Scientist: The target is a bacterial DUF1499 domain-containing protein: MWFSGRIMYASFSLLLGFSIIGCTGNRPVDLGLKDGYLRPCPSSPNCVNSMVNEDEVHRIEPFRGVSLAELRELLQNEERVEIVTDHENYLHAEFTSLLMRFVDDVEFFSIAEEQVIHVRSASRLGSSDLGANRRRVEGLRTKLLGGK

The starting minibinder is: AKAEYERALKEVGEAAATPDGRRRRDAIGRQFDEFERKLGAESDPAKRDQLLIDFMTEVRRLSEGNAPFDRYFLALAAQLVAPGYPAVRVFLQ

Predicted complex (target, then binder):
């Protein structure tokens, strides 16, 4: 409209592209399993973990009654989701928010003998996520289990 | 503005220790989710601006009456005006 700044916004987004890359944070080097477990959440309220955290801020239920293949299919069809690591019993996906371009790392660990998929969903940056990581996991649960 | 946004976000996280703060935090978070869904489906620049104004109006309403959330709203608006979303300027002095 009155957006000749719209072209400037696109140009400014190019400049922000450099800043946004820096603001999205670096991929953590310590993702994955440690001694067979998804690593505990830090103290900040921007992380949920079904496997090792017991406190209300960080604990969340694992997925039950779904396969890793079903989960992979769902993730491949989600906007702004990229599967970064895809192993037999482990997935890591990056979720990128549209407005602020924050990247959250979501890890899934399938324990076949327990018929369970554990999850850790954590923000790279910030000290609070406005509940985003919990809502994400519950949203995935609804999509995976709502058809059962 | 980034540093101020991060400080305001920390304060909101702390304020969420109370039931009122938790309700506001969660409601604001849901507004982010809904807005990003709507914005992702909209390509018309004027309509995208209106979605942003509506979103900011609702976040302001959810923030009013709690000092950490009042500060968060202003920090959010400042973070969005430049470099990205000039329509948000109406929420700043």
């Amino acid at each position: 409209m009155w957006f000749s700044g719209r072209i400037m916004y696109a140009s400014f987004s190019l400049l922000l592209g450099f800043s946004i890359i820096g603001c999205t944070g670096n991929r953590p080097v310590d993702l994955g399993l440690k001694d067979g477990y998804l690593r505990p959440c830090p103290s900040s309220p921007n992380c949920v973990n079904s496997m090792v955290n017991e406190d209300e801020v960080h604990r969340i239920e694992p997925f039950r009654g779904v396969s890793l293949a079903e989960l992979r299919e769902l993730l491949q069809n989600e906007e702004r989701v990229e599967i970064v690591t895809d192993h037999e019993n482990y997935l890591h996906a990056e979720f990128t928010s549209l407005l602020m371009r924050f990247v959250d790392d979501v890890e899934f660990f399938s324990i076949a003998e327990e018929q369970v998929i554990h999850v850790r969903s954590a923000s790279r940056l910030g000290s609070s996520d406005l509940g985003a990581n919990r809502r994400r996991v519950e949203g995935l649960r609804t999509k995976l289990l709502g058809g059962k | 503005a980034k540093a101020e946004y991060e400080r305001a976000l920390k304060e909101v996280g702390e304020a969420a220790a109370t039931p009122d703060g938790r309700r506001r935090r969660d409601a604001i978070g849901r507004q982010f989710d809904e807005f990003e869904r709507k914005l992702g489906a909209e390509s018309d620049p004027a309509k995208r601006d209106q979605l942003l104004i509506d979103f900011m109006t609702e976040v302001r309403r959810l923030s009013e009456g709690n000092a950490p959330f009042d500060r968060y709203f202003l920090a959010l608006a400042a973070q969005l005006v430049a470099p990205g979303y000039p329509a948000v300027r109406v929420f700043l002095q």

All structures and binding effects here are model predictions, so experiments might show something different.

The first round pairs R25K with D33P in binder helix 2. Arg25 rests against target Leu130, and Asp33 forms a salt bridge with target Arg135. Which direction does predicted binding move?

Colleague: Sharply downward, so the start remains our reference. Lys25 still meets Leu130, but Pro33 hardly reaches Arg135. Proline removes the charge pairing and may distort the helix, making it the likelier culprit, though neither mutation is isolated.

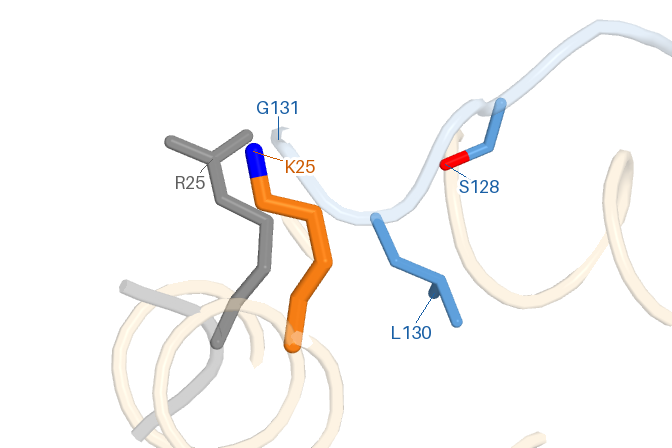
R25K near target Ser128, Leu130 and Gly131, with the old side chain gray, the new one orange and target residues blue. In every panel, a dashed line is a polar contact in that particular model; the discussion ignores those that don't recur across predictions.

Scientist: D33S changes that same salt-bridging aspartate, and L39F enlarges a helix 2 residue touching target Leu98. Would the pair be worth keeping?

Colleague: No, predicted binding declines. Ser33 hydrogen-bonds to Arg135 and Phe39 still touches Leu98, but binder Glu36 loses its hold on target Leu99. A neutral hydroxyl may replace the charge poorly, or the larger ring may displace the helix.

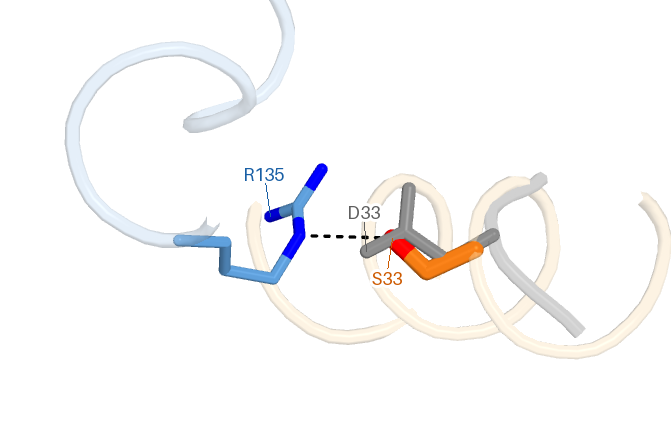
D33S beside target Arg135.

Scientist: Tyr5, in binder helix 1, lies against target Met100 and Phe102. Would binding suffer with Y5V?

Colleague: No, it is expected to hold steady, and the reference stays. Val5 keeps only Met100, but the binder shifts and its Lys2 and Leu9 reach Phe102, perhaps compensating for the missing ring.

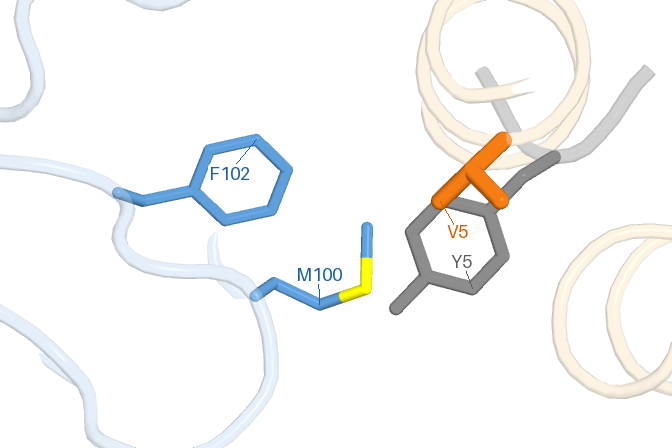
Y5V with target Met100 and Phe102.

Scientist: Asp49, in binder helix 3, has no stable target contact. Would dropping D49Y mean missing a better binder?

Colleague: No, predicted binding is about the same, so it is left out. Tyr49 finds no lasting partner either.

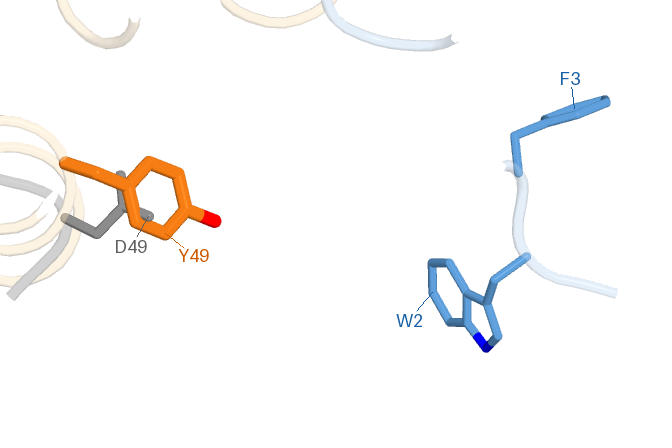
D49Y with target Trp2 and Phe3.

Scientist: F32A trims a helix 2 ring touching target Leu99 and Leu130, while G84I replaces a loop glycine grazing target Phe12. What's the effect?

Colleague: Negative, and strongly so in the prediction. The variant cannot be placed reliably, so its contacts are unknown. Losing a ring that spans two target loops could be responsible, as could restricting the binder's loop.

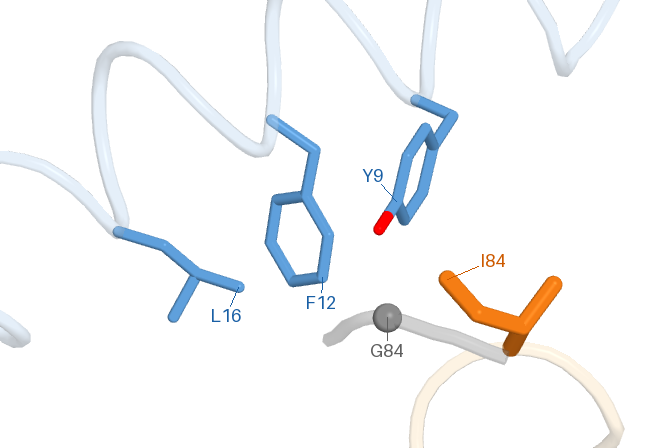
G84I with target Tyr9, Phe12 and Leu16, the variant overlaid on the reference pose.

Scientist: D33N removes the charge facing target Arg135, and L76Y enlarges a helix 4 residue skimming target Met100. Does this raise, lower or preserve binding?

Colleague: It lowers predicted binding greatly. Again there is no trustworthy pose to inspect. Asparagine cannot form the salt bridge, and tyrosine might crowd its neighbours, but their effects cannot be separated.

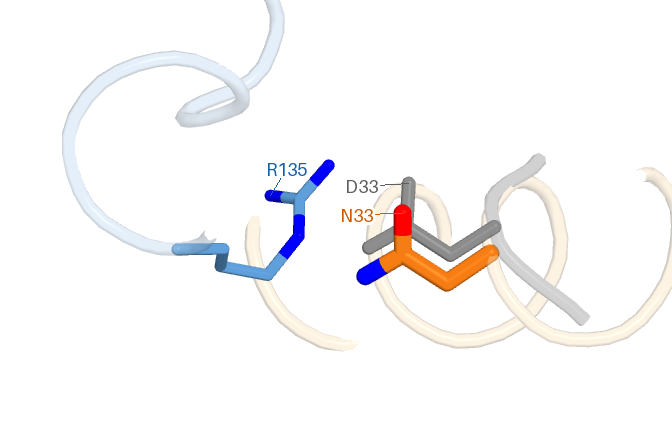
D33N with target Arg135, the variant overlaid on the reference pose.

Scientist: L76A shrinks that leucine near target Met100, and Y85V replaces a loop tyrosine resting on target Leu99. Which way does binding go?

Colleague: Steeply downward, by prediction. Ala76 still just brushes Met100, while Val85 has no stable target contact. Valine may be too short to cover Leu99, though alanine could also loosen the binder's own packing.

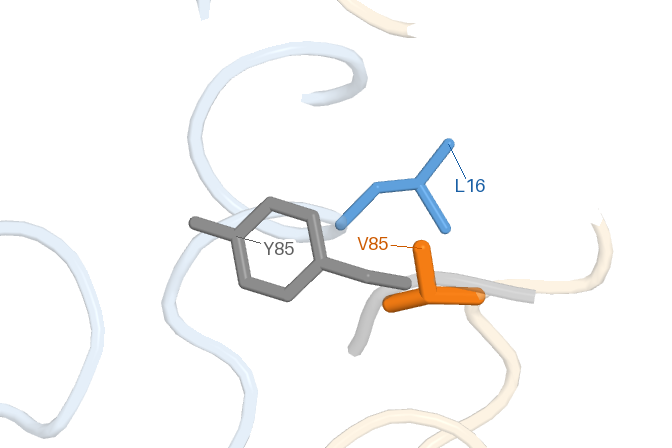
Y85V with target Leu16, the reference binder overlaid on the variant's pose.

Scientist: Y85T replaces the same partner of target Leu99, alongside R30S in helix 2, where Arg30 grazes target Arg135. Would these be worth adopting?

Colleague: No, computed binding falls a long way. Ser30 remains marginal, Thr85 loses the target, and binder Phe55 also leaves Leu99. Both paired rounds suggest that short, branched side chains suit position 85 poorly.

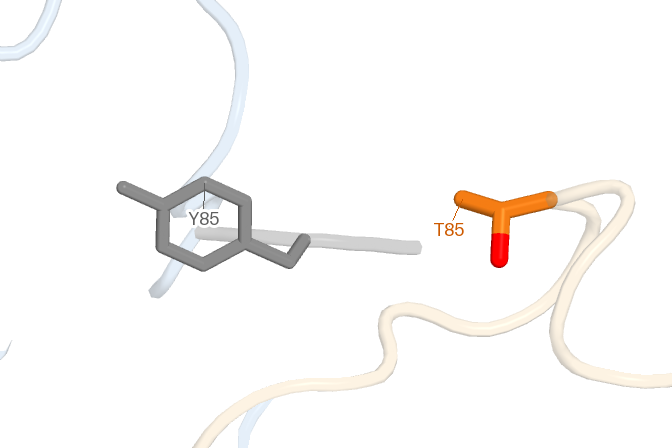
Y85T, with the reference binder overlaid on the variant's pose.

Scientist: Back at binder Arg25, against target Leu130, would binding suffer with R25Y alone?

Colleague: No, it is predicted to improve, and this becomes the reference. Tyr25 contacts target Ser128 and Leu130, and hydrogen-bonds to the Asp129 side chain and the backbone of Asp129 and Leu130. Binder Ile28 also reaches Leu130. A ring bearing a hydroxyl seems to suit this loop's mix of greasy and polar groups.

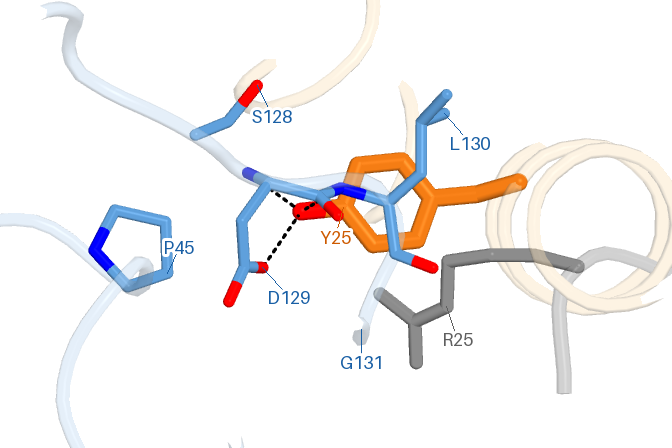
R25Y with target Pro45 and Ser128 through Gly131.

Scientist: Y25V removes that hydrogen-bonding ring, and E6Y replaces a helix 1 glutamate skimming target Phe102 and Leu125 through Ser127. Would I miss a better binder by dropping them?

Colleague: No, drop them; predicted binding declines. Tyr6 settles against Phe102 and Leu125, but Val25 retains only its packing with target Leu130. The lost hydrogen bonds and coverage probably outweigh anything Tyr6 adds.

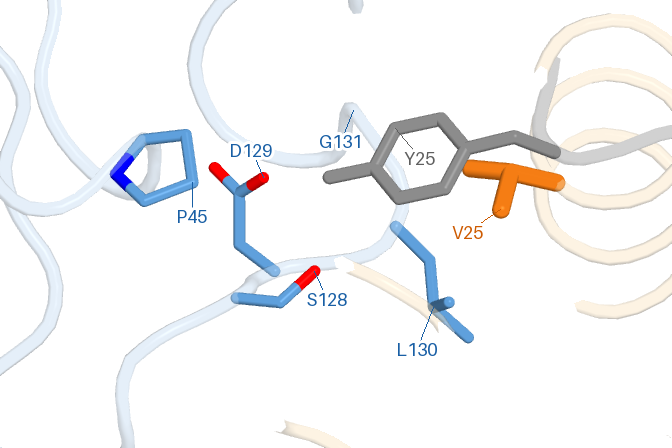
Y25V with target Pro45 and Ser128 through Gly131.

Scientist: F35T replaces a helix 2 ring touching target Leu99, and R48I changes a helix 3 residue with no steady target partner. Their effect?

Colleague: Positive, as modelled, and both join the reference. Thr35 only grazes Leu99 and Ile48 stays off the target. However, binder Glu36 and Leu39 close onto Leu99, and binder Phe32 reaches target Met100, although Tyr25 loses one hydrogen bond. Less bulk may let helix 2 seat better, but neither mutation can take sole credit.

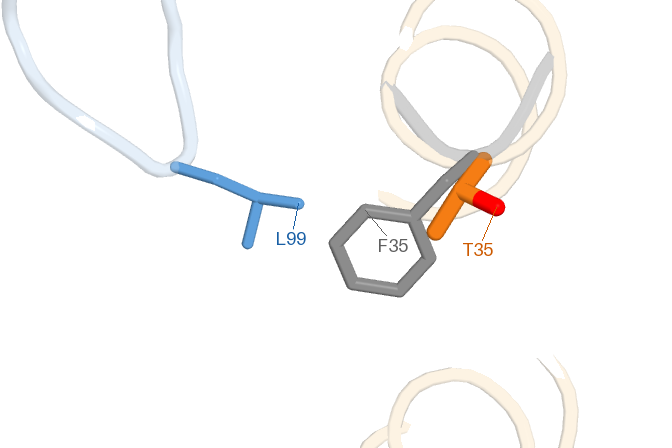
F35T with target Leu99, the earlier binder overlaid on the variant's pose.

Scientist: Glu36, in binder helix 2, touches target Ser97 through Leu99 and hydrogen-bonds to the backbone of Leu98 and Leu99. Does E36D raise, lower or preserve binding?

Colleague: It preserves predicted binding, and the reference keeps glutamate. Asp36 loses packing against Leu99 but retains both backbone bonds, suggesting that the carboxylate matters more than the length.

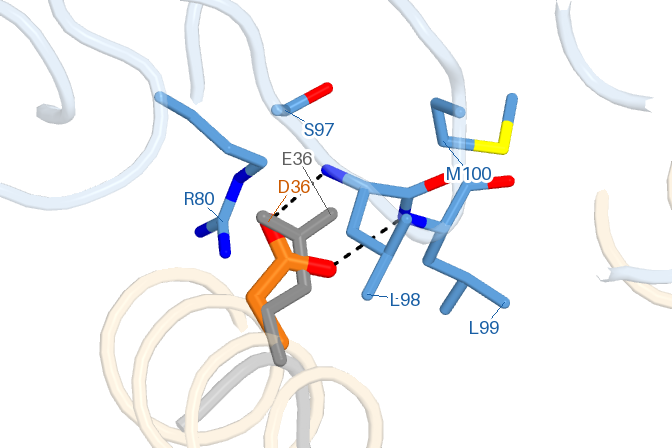
E36D with target Arg80 and Ser97 through Met100.

Scientist: Binder Glu6 now just brushes target Leu125, and Pro83 in binder helix 4 has no lasting target contact. Where does binding move with E6L and P83L?

Colleague: Upward in the prediction, so both enter the reference. Leu6 meets target Phe102, Leu83 meets target Met100, and binder Leu52 reaches target Leu99. Binder Tyr25 also regains its lost hydrogen bond. Wider coverage of the hydrophobic patch plausibly explains the pair's gain.

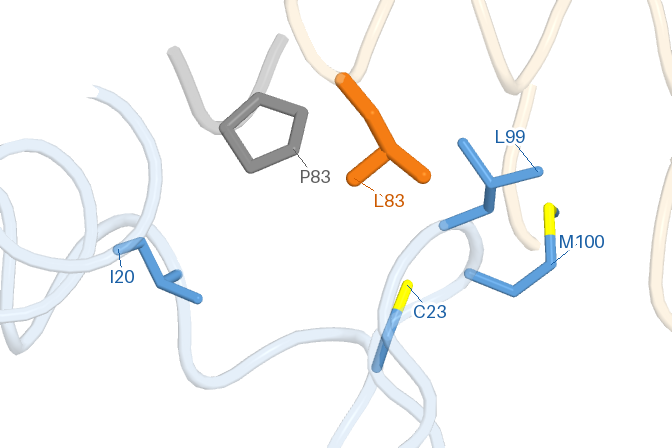
P83L with target Ile20, Cys23, Leu99 and Met100.

Scientist: Leu80, in binder helix 4, touches target Leu99 and Met100. Would L80V be worth keeping?

Colleague: Not especially; computed binding barely changes, so leucine stays. Val80 holds only Leu99, but neighbouring binder residues may cover Met100 well enough.

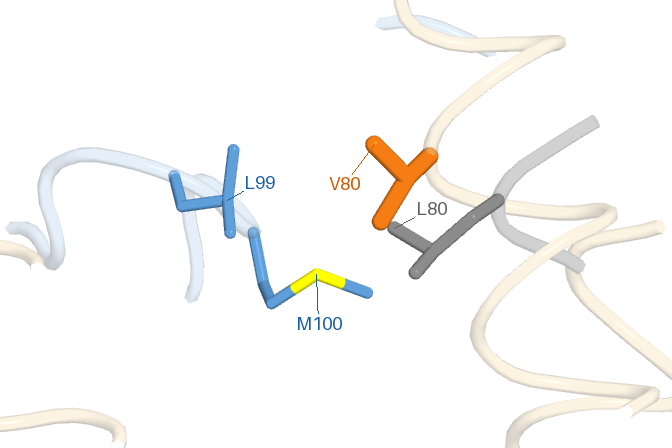
L80V with target Leu99 and Met100.

Scientist: Lys2, in binder helix 1, lies against target Gly22 and Cys23 and hydrogen-bonds to the Gly22 backbone. Tyr72, in helix 4, grazes target Leu130. Would binding suffer with K2M and Y72F?

Colleague: No, it is predicted to hold, leaving the reference unchanged. Met2 switches to target Phe102, while Phe72 remains peripheral. The new hydrophobic contact may offset those lost.

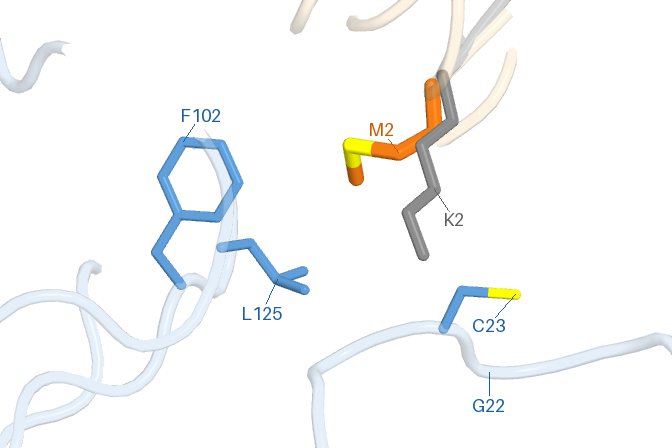
K2M with target Gly22, Cys23, Phe102 and Leu125.

Scientist: K2L replaces that same lysine, and L9V shortens a helix 1 residue that touches target Ser128 and Leu130 and bonds to Ser128 through its backbone. Would skipping them cost me a better binder?

Colleague: No, expected binding is similar, and neither is kept. Leu2 touches target Gly22, Cys23 and Phe102, and Val9 keeps both packing partners. Both positions lose their hydrogen bonds, perhaps balanced by added packing.

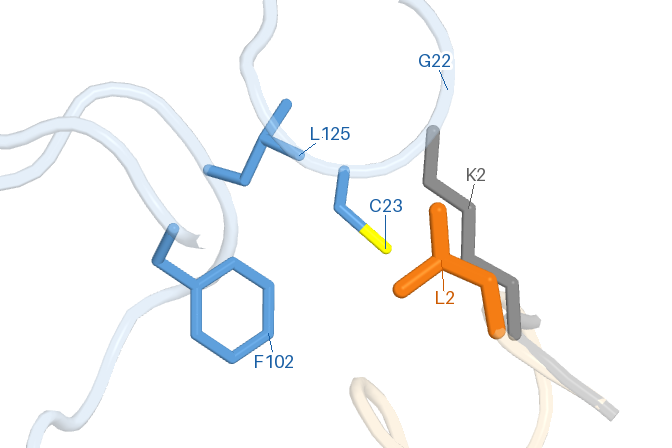
K2L with target Gly22, Cys23, Phe102 and Leu125.

Scientist: K2M again replaces the lysine at target Gly22 and Cys23, now with Y85R at the loop tyrosine on target Leu99. The effect?

Colleague: Neutral, as predicted, so the reference stands. Met2 meets target Phe102, and Arg85 skims target Leu98 and Leu99. Arginine's long chain may substitute better than valine or threonine, or this reference may depend less on Tyr85; the contacts don't settle it.

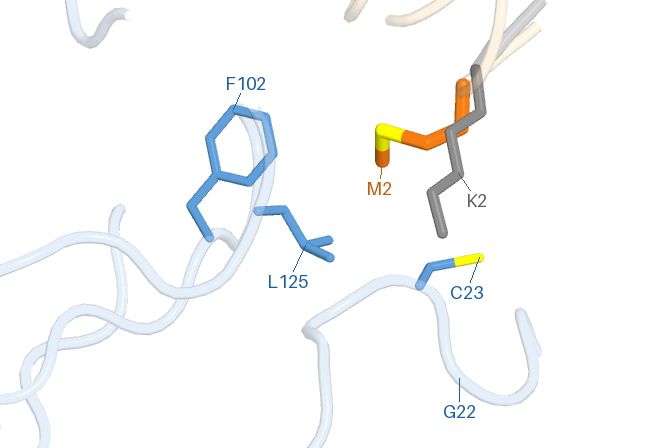
K2M beside target Gly22, Cys23, Phe102 and Leu125.

Scientist: Which design comes out best overall?

Colleague: The one carrying E6L, R25Y, F35T, R48I and P83L, predicted to bind far better than the start: AKAEYLRALKEVGEAAATPDGRRRYDAIGRQFDETERKLGAESDPAKIDQLLIDFMTEVRRLSEGNAPFDRYFLALAAQLVALGYPAVRVFLQ

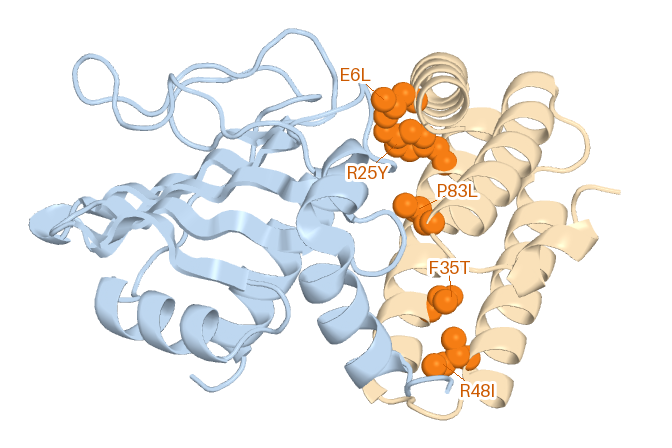
The final complex, with the target pale blue, the binder pale orange and side chains differing from the start as orange spheres.

Scientist: So what does this target want from a binder?

Colleague: The predictions favor broad hydrophobic coverage of target Leu98, Leu99, Met100 and Phe102, supplied by binder Phe32, Tyr85 and leucines including 6, 39 and 83. The clearest single preference is binder Tyr25, offering both packing and hydrogen bonds to the target loop around Leu130. They also favor aspartate at binder position 33, facing target Arg135, and accept either acidic residue at 36 for bonding to the target backbone.

Binder positions 2, 5, 9 and 80 tolerate the hydrophobic substitutes tried, and 35 needs no ring. Avoid removing the charge at 33, cutting Phe32 to alanine, or placing short, branched residues at 25 or 85, bearing in mind that each of these warnings rests on paired mutations.